Much of this site on a putative 4-hydroxy-4-methyl-2-oxoglutarate aldolase from Alphaproteobacteria was charged or polar, with only a small nonpolar patch of isoleucine, cysteine and proline. A binder had to cover that patch while accommodating the acids, lysines and amides around it. Every structure and binding outcome here came from computer modelling, and none was measured.

Target sequence: MQNNDDIVEELSKLNSSIIHDALRSEGFSDQTLPPEIRPLKYEKVLAGKIWTLSGELNEKAEVHDTLLSWTEFLSNAEPNSIVVCQPNNHSIALMGELSAETLKKRNIIGYIADGGCRDVTRIKNEIKFPVYCRFNTPKDIAGKWLTKSMGKKICIENTPIDTGDYLIADEDGIVIIPKNIVRKIINKAKNDLNSEDKMRIAILNGENPKKAYLKYKKF

Starting binder, a helical miniprotein of 89 residues: GVEDLFDKYNLTEKERKLFKKIKRQFENALKMLEREGDGDEEENLEFLVQMLISAFRNYYASDRVLKAFVEYLRQNGFDELAERFLKRL

Computed backbone of the complex, before any changes:
Amino acid sequence: MQNNDDIVEELSKLNSSIIHDALRSEGFSDQTLPPEIRPLKYEKVLAGKIWTLSGELNEKAEVHDTLLSWTEFLSNAEPNSIVVCQPNNHSIALMGELSAETLKKRNIIGYIADGGCRDVTRIKNEIKFPVYCRFNTPKDIAGKWLTKSMGKKICIENTPIDTGDYLIADEDGIVIIPKNIVRKIINKAKNDLNSEDKMRIAILNGENPKKAYLKYKKF
Amino acid sequence: GVEDLFDKYNLTEKERKLFKKIKRQFENALKMLEREGDGDEEENLEFLVQMLISAFRNYYASDRVLKAFVEYLRQNGFDELAERFLKRL
């Protein structure tokens, strides 16, 4: 009845702002990722269950070591999830066109990195795989970076994230929803959206904004 | 408190703000671990190490901020975390 597909479908009909407000009302004020993490190209709401990746720069890594650990990630990422990467640097690309094609073929539905991306034109226009990142760079990972964890807890600035948490991302930003409260947050967001619709109808019918607010207690 | 550490390590105003920012991130990570309960101790420790690595590298934190934060960790009972963090950084 209340399965993961239902949750993701319900999130897809909402927006990041209403989910943020619901989380804040429940005491979760630090669930929005840094605003520098932007979509390569925005087309629609991205919502889904999170699978996490982390790694670090390593000057002693050889190219084979990097590519072995990177292809291990590509092999193990959970289908029907959104990968969220904590790369622990702001200098190299943690996504490129072959990786995007591979993830898309494996039914991964999006990729978010607190780091860079390359091959941006092909990813956004031809492959059309949803990617959010901090910046674009041609600098690769080979011989420079190794994975440290897959499917474990990560932290992007103020926001701790676990595999199995949910997210919603749109043009306003990316909001992380703890798995243990996701149903509660969705229910609250739906109620808040309904209240906003009543306020919207009142305003569009010409009611004074202050009067409408006093009546509906929502804006 | 942390004000004594700021004075001890001669942190500038910018460095003090960064320390407080990292401290908030660390506290949020701890709150998640407390909320979720009985996670594997080694995995939780690794998670906290990764959080600190990310913060110190991404913000280009100075050696003075690093020294102050390591002492903060030790003063608050996070000696093993401090040791692993320093080894990895």
């Amino acid at each position: 009845m209340q399965n993961n597909d239902d949750i993701v479908e319900e999130l897809s009909k909402l927006n990041s702002s209403i989910i943020h407000d619901a989380l804040r009302s429940e005491g979760f004020s630090d669930q929005t990722l840094p605003p520098e993490i932007r979509p390569l190209k925005y087309e629609k709401v991205l919502a889904g269950k999170i699978w996490t990746l982390s790694g670090e720069l390593n000057e002693k890594a050889e190219v084979h070591d990097t590519l072995l650990s990177w292809t291990e990630f590509l092999s193990n990422a959970e289908p029907n999830s959104i990968v969220v990467c904590q790369p622990n640097n702001h200098s190299i690309a943690l996504m490129g066109e072959l990786s995007a094609e591979t993830l898309k073929k494996r039914n991964i539905i999006g990729y978010i990195a607190d780091g860079g991306c390359r091959d941006v034109t092909r990813i956004k226009n031809e492959i059309k795989f949803p990617v959010y990142c901090r910046f674009n760079t041609p600098k690769d990972i080979a011989g420079k970076w190794l994975t440290k964890s897959m499917g474990k807890k990560i932290c992007i600035e103020n926001t701790p994230i676990d595999t199995g948490d949910y997210l919603i991302a749109d043009e306003d930003g990316i909001v992380i929803i703890p798995k243990n409260i996701v149903r509660k947050i969705i229910n609250k967001a739906k109620n808040d959206l309904n209240s906003e619709d009543k306020m919207r109808i009142a305003i569009l019918n010409g009611e004074n904004p202050k009067k409408a607010y006093l009546k509906y207690k929502k804006f | 408190g942390v004000e004594d550490l700021f004075d001890k390590y001669n942190l500038t105003e910018k460095e003090r703000k960064l320390f407080k920012k990292i401290k908030r991130q660390f506290e949020n990570a701890l709150k998640m671990l407390e909320r979720e309960g009985d996670g594997d101790e080694e995995e939780n420790l690794e998670f906290l190490v990764q959080m600190l690595i990310s913060a110190f590298r991404n913000y280009y934190a100075s050696d003075r901020v690093l020294k102050a934060f390591v002492e903060y960790l030790r003063q608050n009972g996070f000696d093993e975390l401090a040791e692993r963090f320093l080894k990895r950084l």

The first trial made Phe47Leu in helix 3 of the binder, where the ring had rested on target Lys153, Ile154 and Cys155. The variant was predicted to underperform the starting design by a wide margin, and it could not be placed reliably on the target. Leucine kept the nonpolar character, so the loss suggested that this patch needed the size or flat face of a ring.

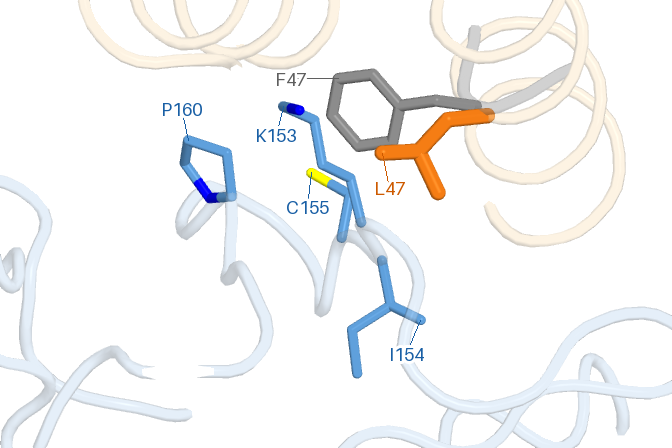
Phe47Leu overlaid on the earlier pose near target Lys153, Ile154 and Cys155, with the old side chain gray, the new one orange and target residues blue. Here and below, any dashes link polar atoms that lie close in one sampled model; the text goes by what most predictions agree on, which may be fewer bonds.

Asn28Asp changed a helix 2 amide that hydrogen-bonded to target Asp30 and the backbone of Asn158, and touched Pro160. Per the model, it probably lowered affinity sharply, and no dependable complex emerged. Aspartate had nearly the same shape, but it likely failed by removing a hydrogen-bond donor and putting negative charge beside the target's Asp30.

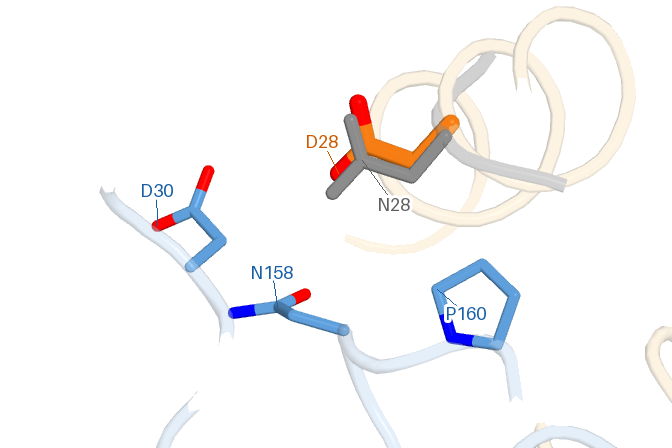
Asn28Asp beside target Asp30, Asn158 and Pro160.

The next trial combined Met32Val, Arg35Val and Gln50Tyr. In helix 2, Met32 had covered target Lys153, Pro160 and Ile161, and Arg35 had leaned on target Phe28. In helix 3, Gln50 had hydrogen-bonded to target Ser54 and, through backbone, to Gln86. Predicted binding was far worse than that of the starting design, and the binding mode was uncertain. The short valines may have fallen short of the target, though no one mutation could be blamed.

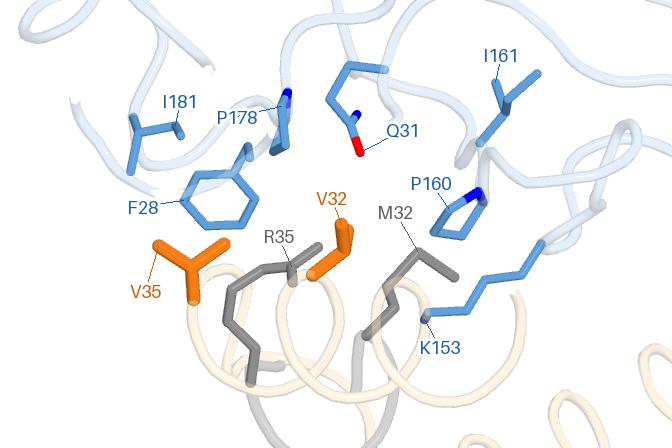
Met32Val and Arg35Val near target Phe28, Lys153, Pro160 and Ile161.

Arg24Asp, Met32Ile and Met51Leu came next. Arg24, in helix 2, had only grazed target Asp30 and Asn158. Met32 lay over the target's Pro160 patch, and Met51, in helix 3, lay against target Cys155. The computed verdict was a large loss, with no convincing placement. An acid near target Asp30 was one plausible cause, and the replacement of two flexible methionines with branched side chains was another.

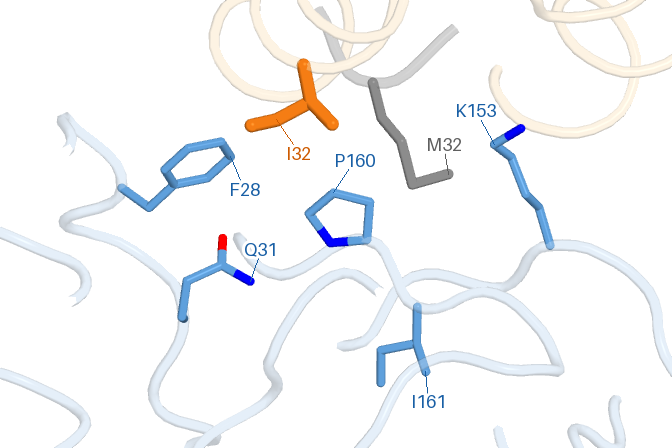
Met32Ile near target Lys153, Pro160 and Ile161.

Glu36Gln, Phe47Asn and Asn58Glu were then tried together. Glu36, in helix 2, had formed a salt bridge with target Lys153 while sitting close to the target's Asp162 and Asp165. Phe47 covered the target's Lys153 to Cys155 stretch, and Asn58, in helix 3, touched target His90. On this prediction, the set would make binding much weaker, and the model found no reliable fit. Losing the ring seemed a sufficient explanation, given Phe47Leu, so little was learned about the other two mutations.

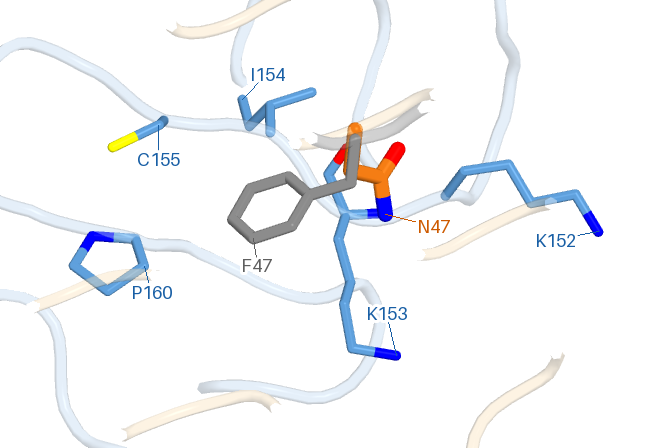
Phe47Asn overlaid on the earlier pose near target Lys153, Ile154 and Cys155.

Arg35Glu altered only the binder residue that leaned on target Phe28. This variant's modelled binding fell far below that of the starting design, without a well-defined complex. Arginine can lay its long chain and positive, planar tip against an aromatic ring, and the shorter, negative glutamate was probably a poor substitute.

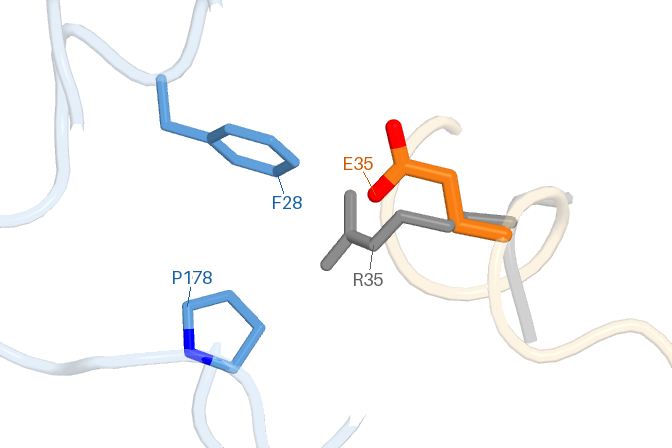
Arg35Glu near target Phe28 and Pro178.

Gln25Met was paired with Ile53Leu. Gln25, in helix 2, had packed against target Glu157 and Asn158, while Ile53, in helix 3, had just brushed target Glu56. Per the model, the pair probably left affinity about the same. Both new side chains kept the old contacts, consistent with neither position depending on a specific polar bond. Binder Lys21 gained a salt bridge with target Glu157, but the starting design remained the best design so far.

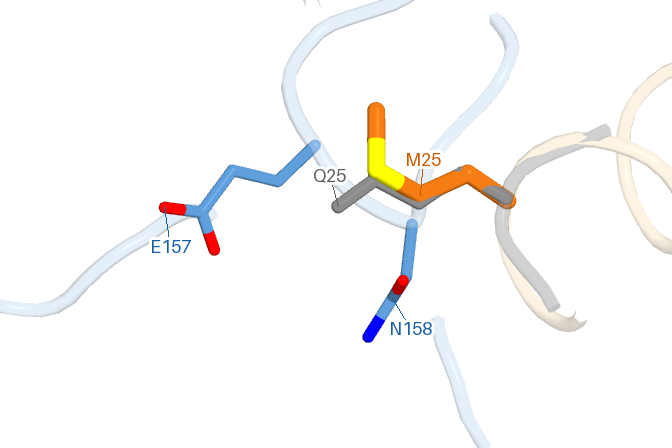
Gln25Met against target Glu157 and Asn158.

Arg24Lys and Glu36Thr changed the arginine that grazed target Asp30 and Asn158, and the glutamate that bridged to target Lys153 near two target aspartates. Predicted binding was better than that of the starting design, and both mutations were carried forward. Lys24 formed a salt bridge with target Asp30 and packed on Asn158. Thr36 still touched target Lys153, whose salt bridge passed to binder Asp38, although that loop residue was itself close to target Asp162. Binder Arg88 also settled against target Glu56. The new charge pair at position 24 and reduced repulsion at 36 could each have helped.

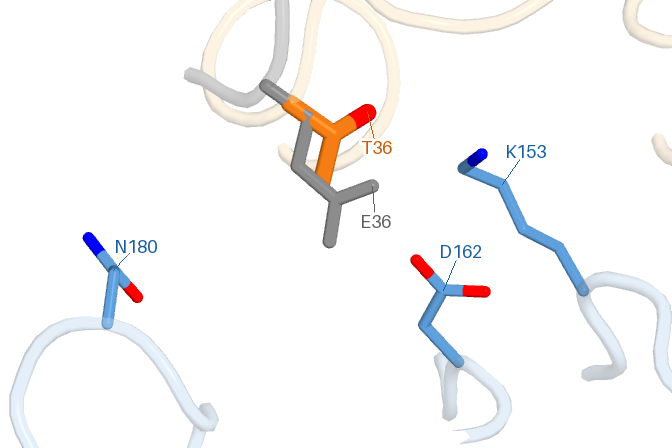
Glu36Thr near target Lys153 and Asp162.

On this new background came Lys24Ile, Glu43Arg and Phe47Ile. Lys24 had paired with target Asp30, Glu43 in helix 3 had paired with target Lys152, and Phe47 had covered target Ile154 and its neighbors. The model's verdict was a heavy loss, with no trustworthy placement. Removing the partners of two salt bridges, setting arginine near a target lysine and losing the ring could all have contributed.

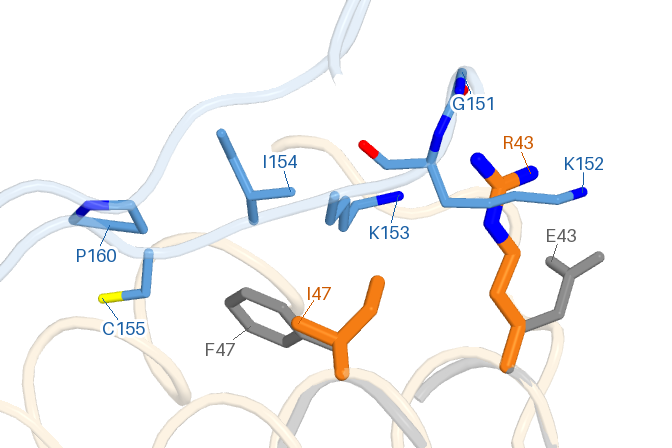
Phe47Ile and Glu43Arg overlaid on the earlier pose near target Lys152, Lys153, Ile154 and Cys155.

Lys24His, Gln25Tyr and Gln50Phe followed. Lys24 had bridged to target Asp30, and Gln25 had touched target Glu157 and Asn158. In this design, Gln50 hydrogen-bonded to target Glu56, Asn88 and, through backbone, Gln86, and it rested on Lys148. On this prediction, the three would make binding weaker. His24 kept only a hydrogen bond to target Asp30, while Tyr25 added one to target Glu157. Phe50 spread over the target's Ser54 to Glu56, Gln86, Asn88 and Lys148, but made no hydrogen bonds. The wider contact apparently did not repay the lost polar interactions.

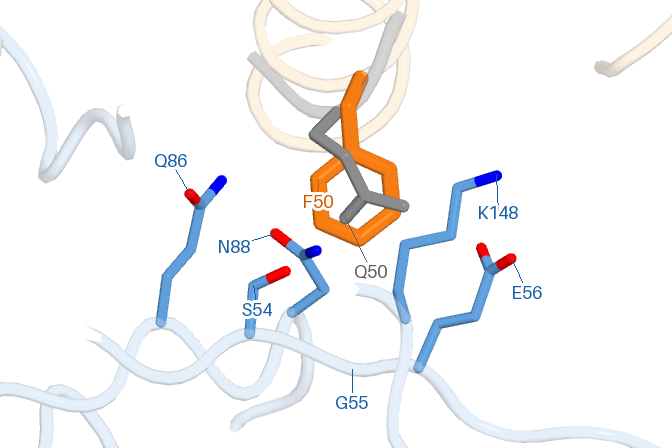
Gln50Phe among target Ser54, Glu56, Gln86, Asn88 and Lys148.

Phe47Arg, on its own, replaced the ring lying on target Lys153, Ile154 and Cys155. The variant was predicted to bind far less well than the best design so far, and its position on the target was unresolved. Arginine offered bulk, but presumably brought an unwelcome charge to a nonpolar patch next to the target's Lys152 and Lys153.

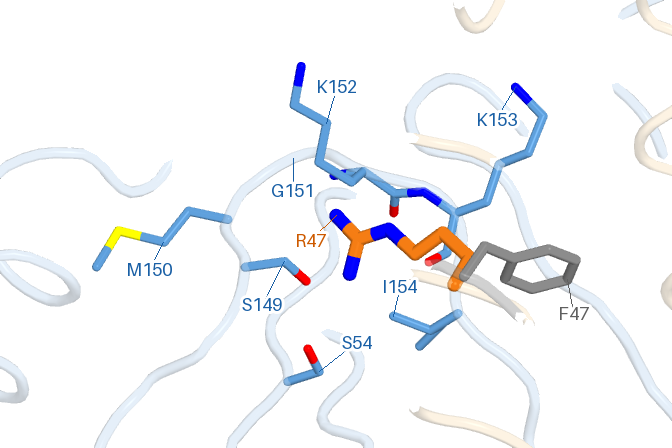
Phe47Arg overlaid on the earlier pose near target Lys152, Lys153 and Ile154.

Met32Phe changed the side chain covering target Lys153, Pro160 and Ile161. Per the model, it probably boosted affinity, and it was kept. Phe32 retained those contacts and also reached target Asp162. Elsewhere, binder Tyr59 gained a hydrogen bond to target Glu157, and binder Gln50 lost one to target Asn88. A broad ring likely covered the proline and the nonpolar part of the lysine more fully, which also fitted the poor showing of the sets containing valine or isoleucine here.

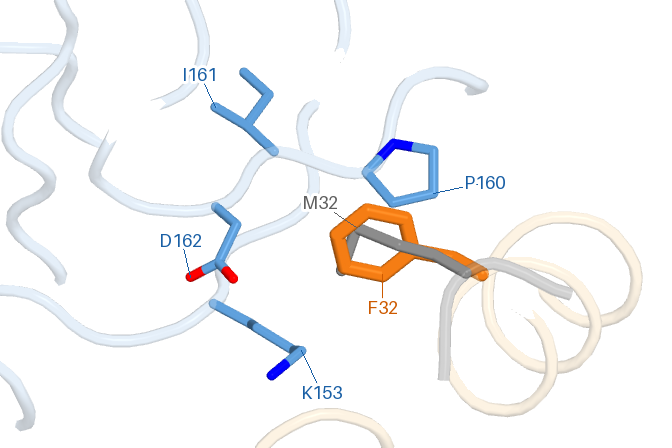
Met32Phe against target Lys153, Pro160, Ile161 and Asp162.

Gln25Met returned alongside Gln50Asn and Ser54Gly. Gln25 had touched target Glu157 and Asn158, Gln50 had hydrogen-bonded to target Ser54 and Gln86, and the binder's own Ser54, in helix 3, had hydrogen-bonded to target Asn88. Modelled binding was better than that of the best design so far, and all three were carried forward. Met25 kept the old packing, Asn50 bonded to target Ser54, Gln86 and Asn88, and Gly54 made a backbone hydrogen bond to target Asn88. Binder Lys21 paired with target Glu157 and binder Arg57 bonded to the backbone of target Leu57, while binder Asn58 lost a bond to target His90. Smaller residues may have let helix 3 fit this polar surface more closely, though no mutation was tested alone.

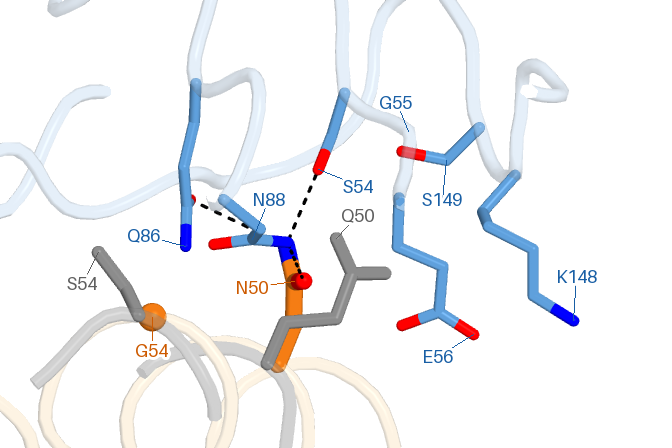
Gln50Asn and Ser54Gly near target Ser54, Gln86 and Asn88.

Gly39Val, Ile53Pro and Arg88His were made together. Gly39 sat in a binder loop without lasting target contact, and Ile53 now touched target Asn88. Arg88, in helix 5, paired with target Glu56 near the like-charged target Lys148. The computed verdict was a large loss. Val39 and Pro53 made no consistent contact, and His88 touched and hydrogen-bonded to target Glu56 without a salt bridge. Binder Asn50 picked up contact with target Lys148, but hydrogen bonds from binder Asn50, Gly54 and Arg57 to the target disappeared. Proline may have distorted helix 3, with the lost charge pair adding to the cost.

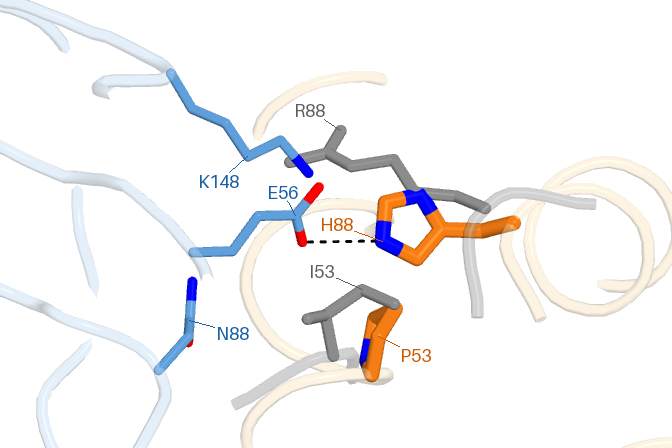
Arg88His and Ile53Pro near target Glu56, Asn88 and Lys148.

Asn28Arg was combined with Met51Leu. Asn28 had hydrogen-bonded to target Asp30 and the backbone of Asn158, and Met51 had packed on target Cys155. On this prediction, the pair would make binding weaker. Arg28 formed a salt bridge with target Asp30 and bonded to the backbone of that residue and of Asn158, and Leu51 still touched target Cys155. However, binder Lys24 lost its own bridge to target Asp30, and binder Phe32 lost contact with target Asp162. The arginine seemed to displace an existing partner, although the leucine could also have been at fault.

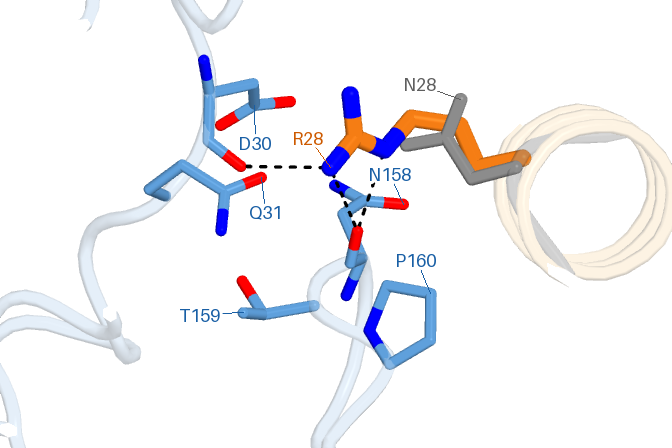
Asn28Arg near target Asp30, Asn158 and Pro160.

Asn28His, Ala29Arg and Asn58Gln made up another trial. Asn28 had bonded to target Asp30 and Asn158, and the adjacent Ala29 had made only faint contact with target Pro160. Asn58 had rested on target Asn88 and His90 and bonded to the backbone of Asn89. The variant was predicted to underperform the best design so far severely, with no credible bound arrangement. All three side chains grew, so crowding was a possible cause, but there were no reliable contacts to confirm it.

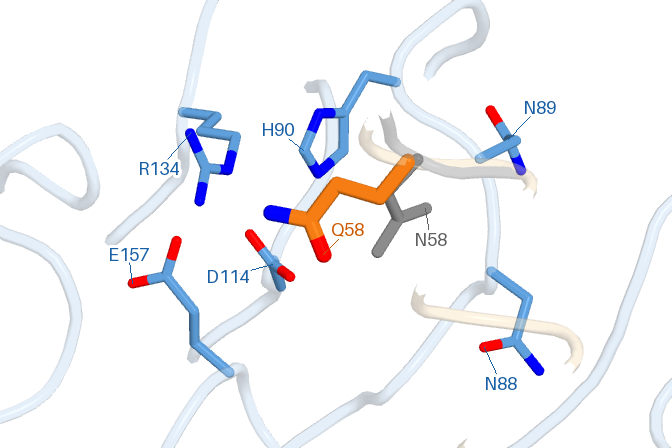
Asn58Gln overlaid on the earlier pose near target Asn88, Asn89 and His90.

The best design overall carried Arg24Lys, Gln25Met, Met32Phe, Glu36Thr, Gln50Asn and Ser54Gly. It was predicted to bind far better than the starting design, with a confidently modelled interface.

Final sequence: GVEDLFDKYNLTEKERKLFKKIKKMFENALKFLERTGDGDEEENLEFLVNMLIGAFRNYYASDRVLKAFVEYLRQNGFDELAERFLKRL

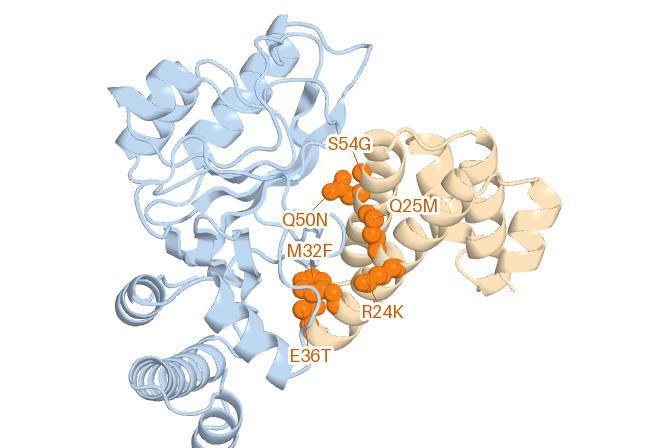
The whole final complex, with the target pale blue, the binder pale orange and the side chains that differ from the start shown as orange spheres.

Overall, the predictions favored phenylalanine at binder positions 47 and 32, covering the target's Lys153 to Cys155 stretch and its Pro160 and Ile161. They also favored keeping the amide of binder Asn28 at target Asp30 and Asn158, and binder Arg35 against target Phe28. Single mutations supported each of these choices. Evidence from combined mutations pointed to lysine at binder position 24, neutral threonine at 36, and small residues at 50 and 54 (asparagine and glycine) that hydrogen-bonded around target Gln86 and Asn88. Binder Met51 stayed on target Cys155, and binder Lys21, Glu43 and Arg88 paired with target Glu157, Lys152 and Glu56, respectively. The predictions disfavored any tested replacement of binder Phe47 and acids at binder positions 28 or 35. Less certainly, they argued against branched residues at 32, aromatics at 50, proline within helix 3 and a second positive residue competing for target Asp30.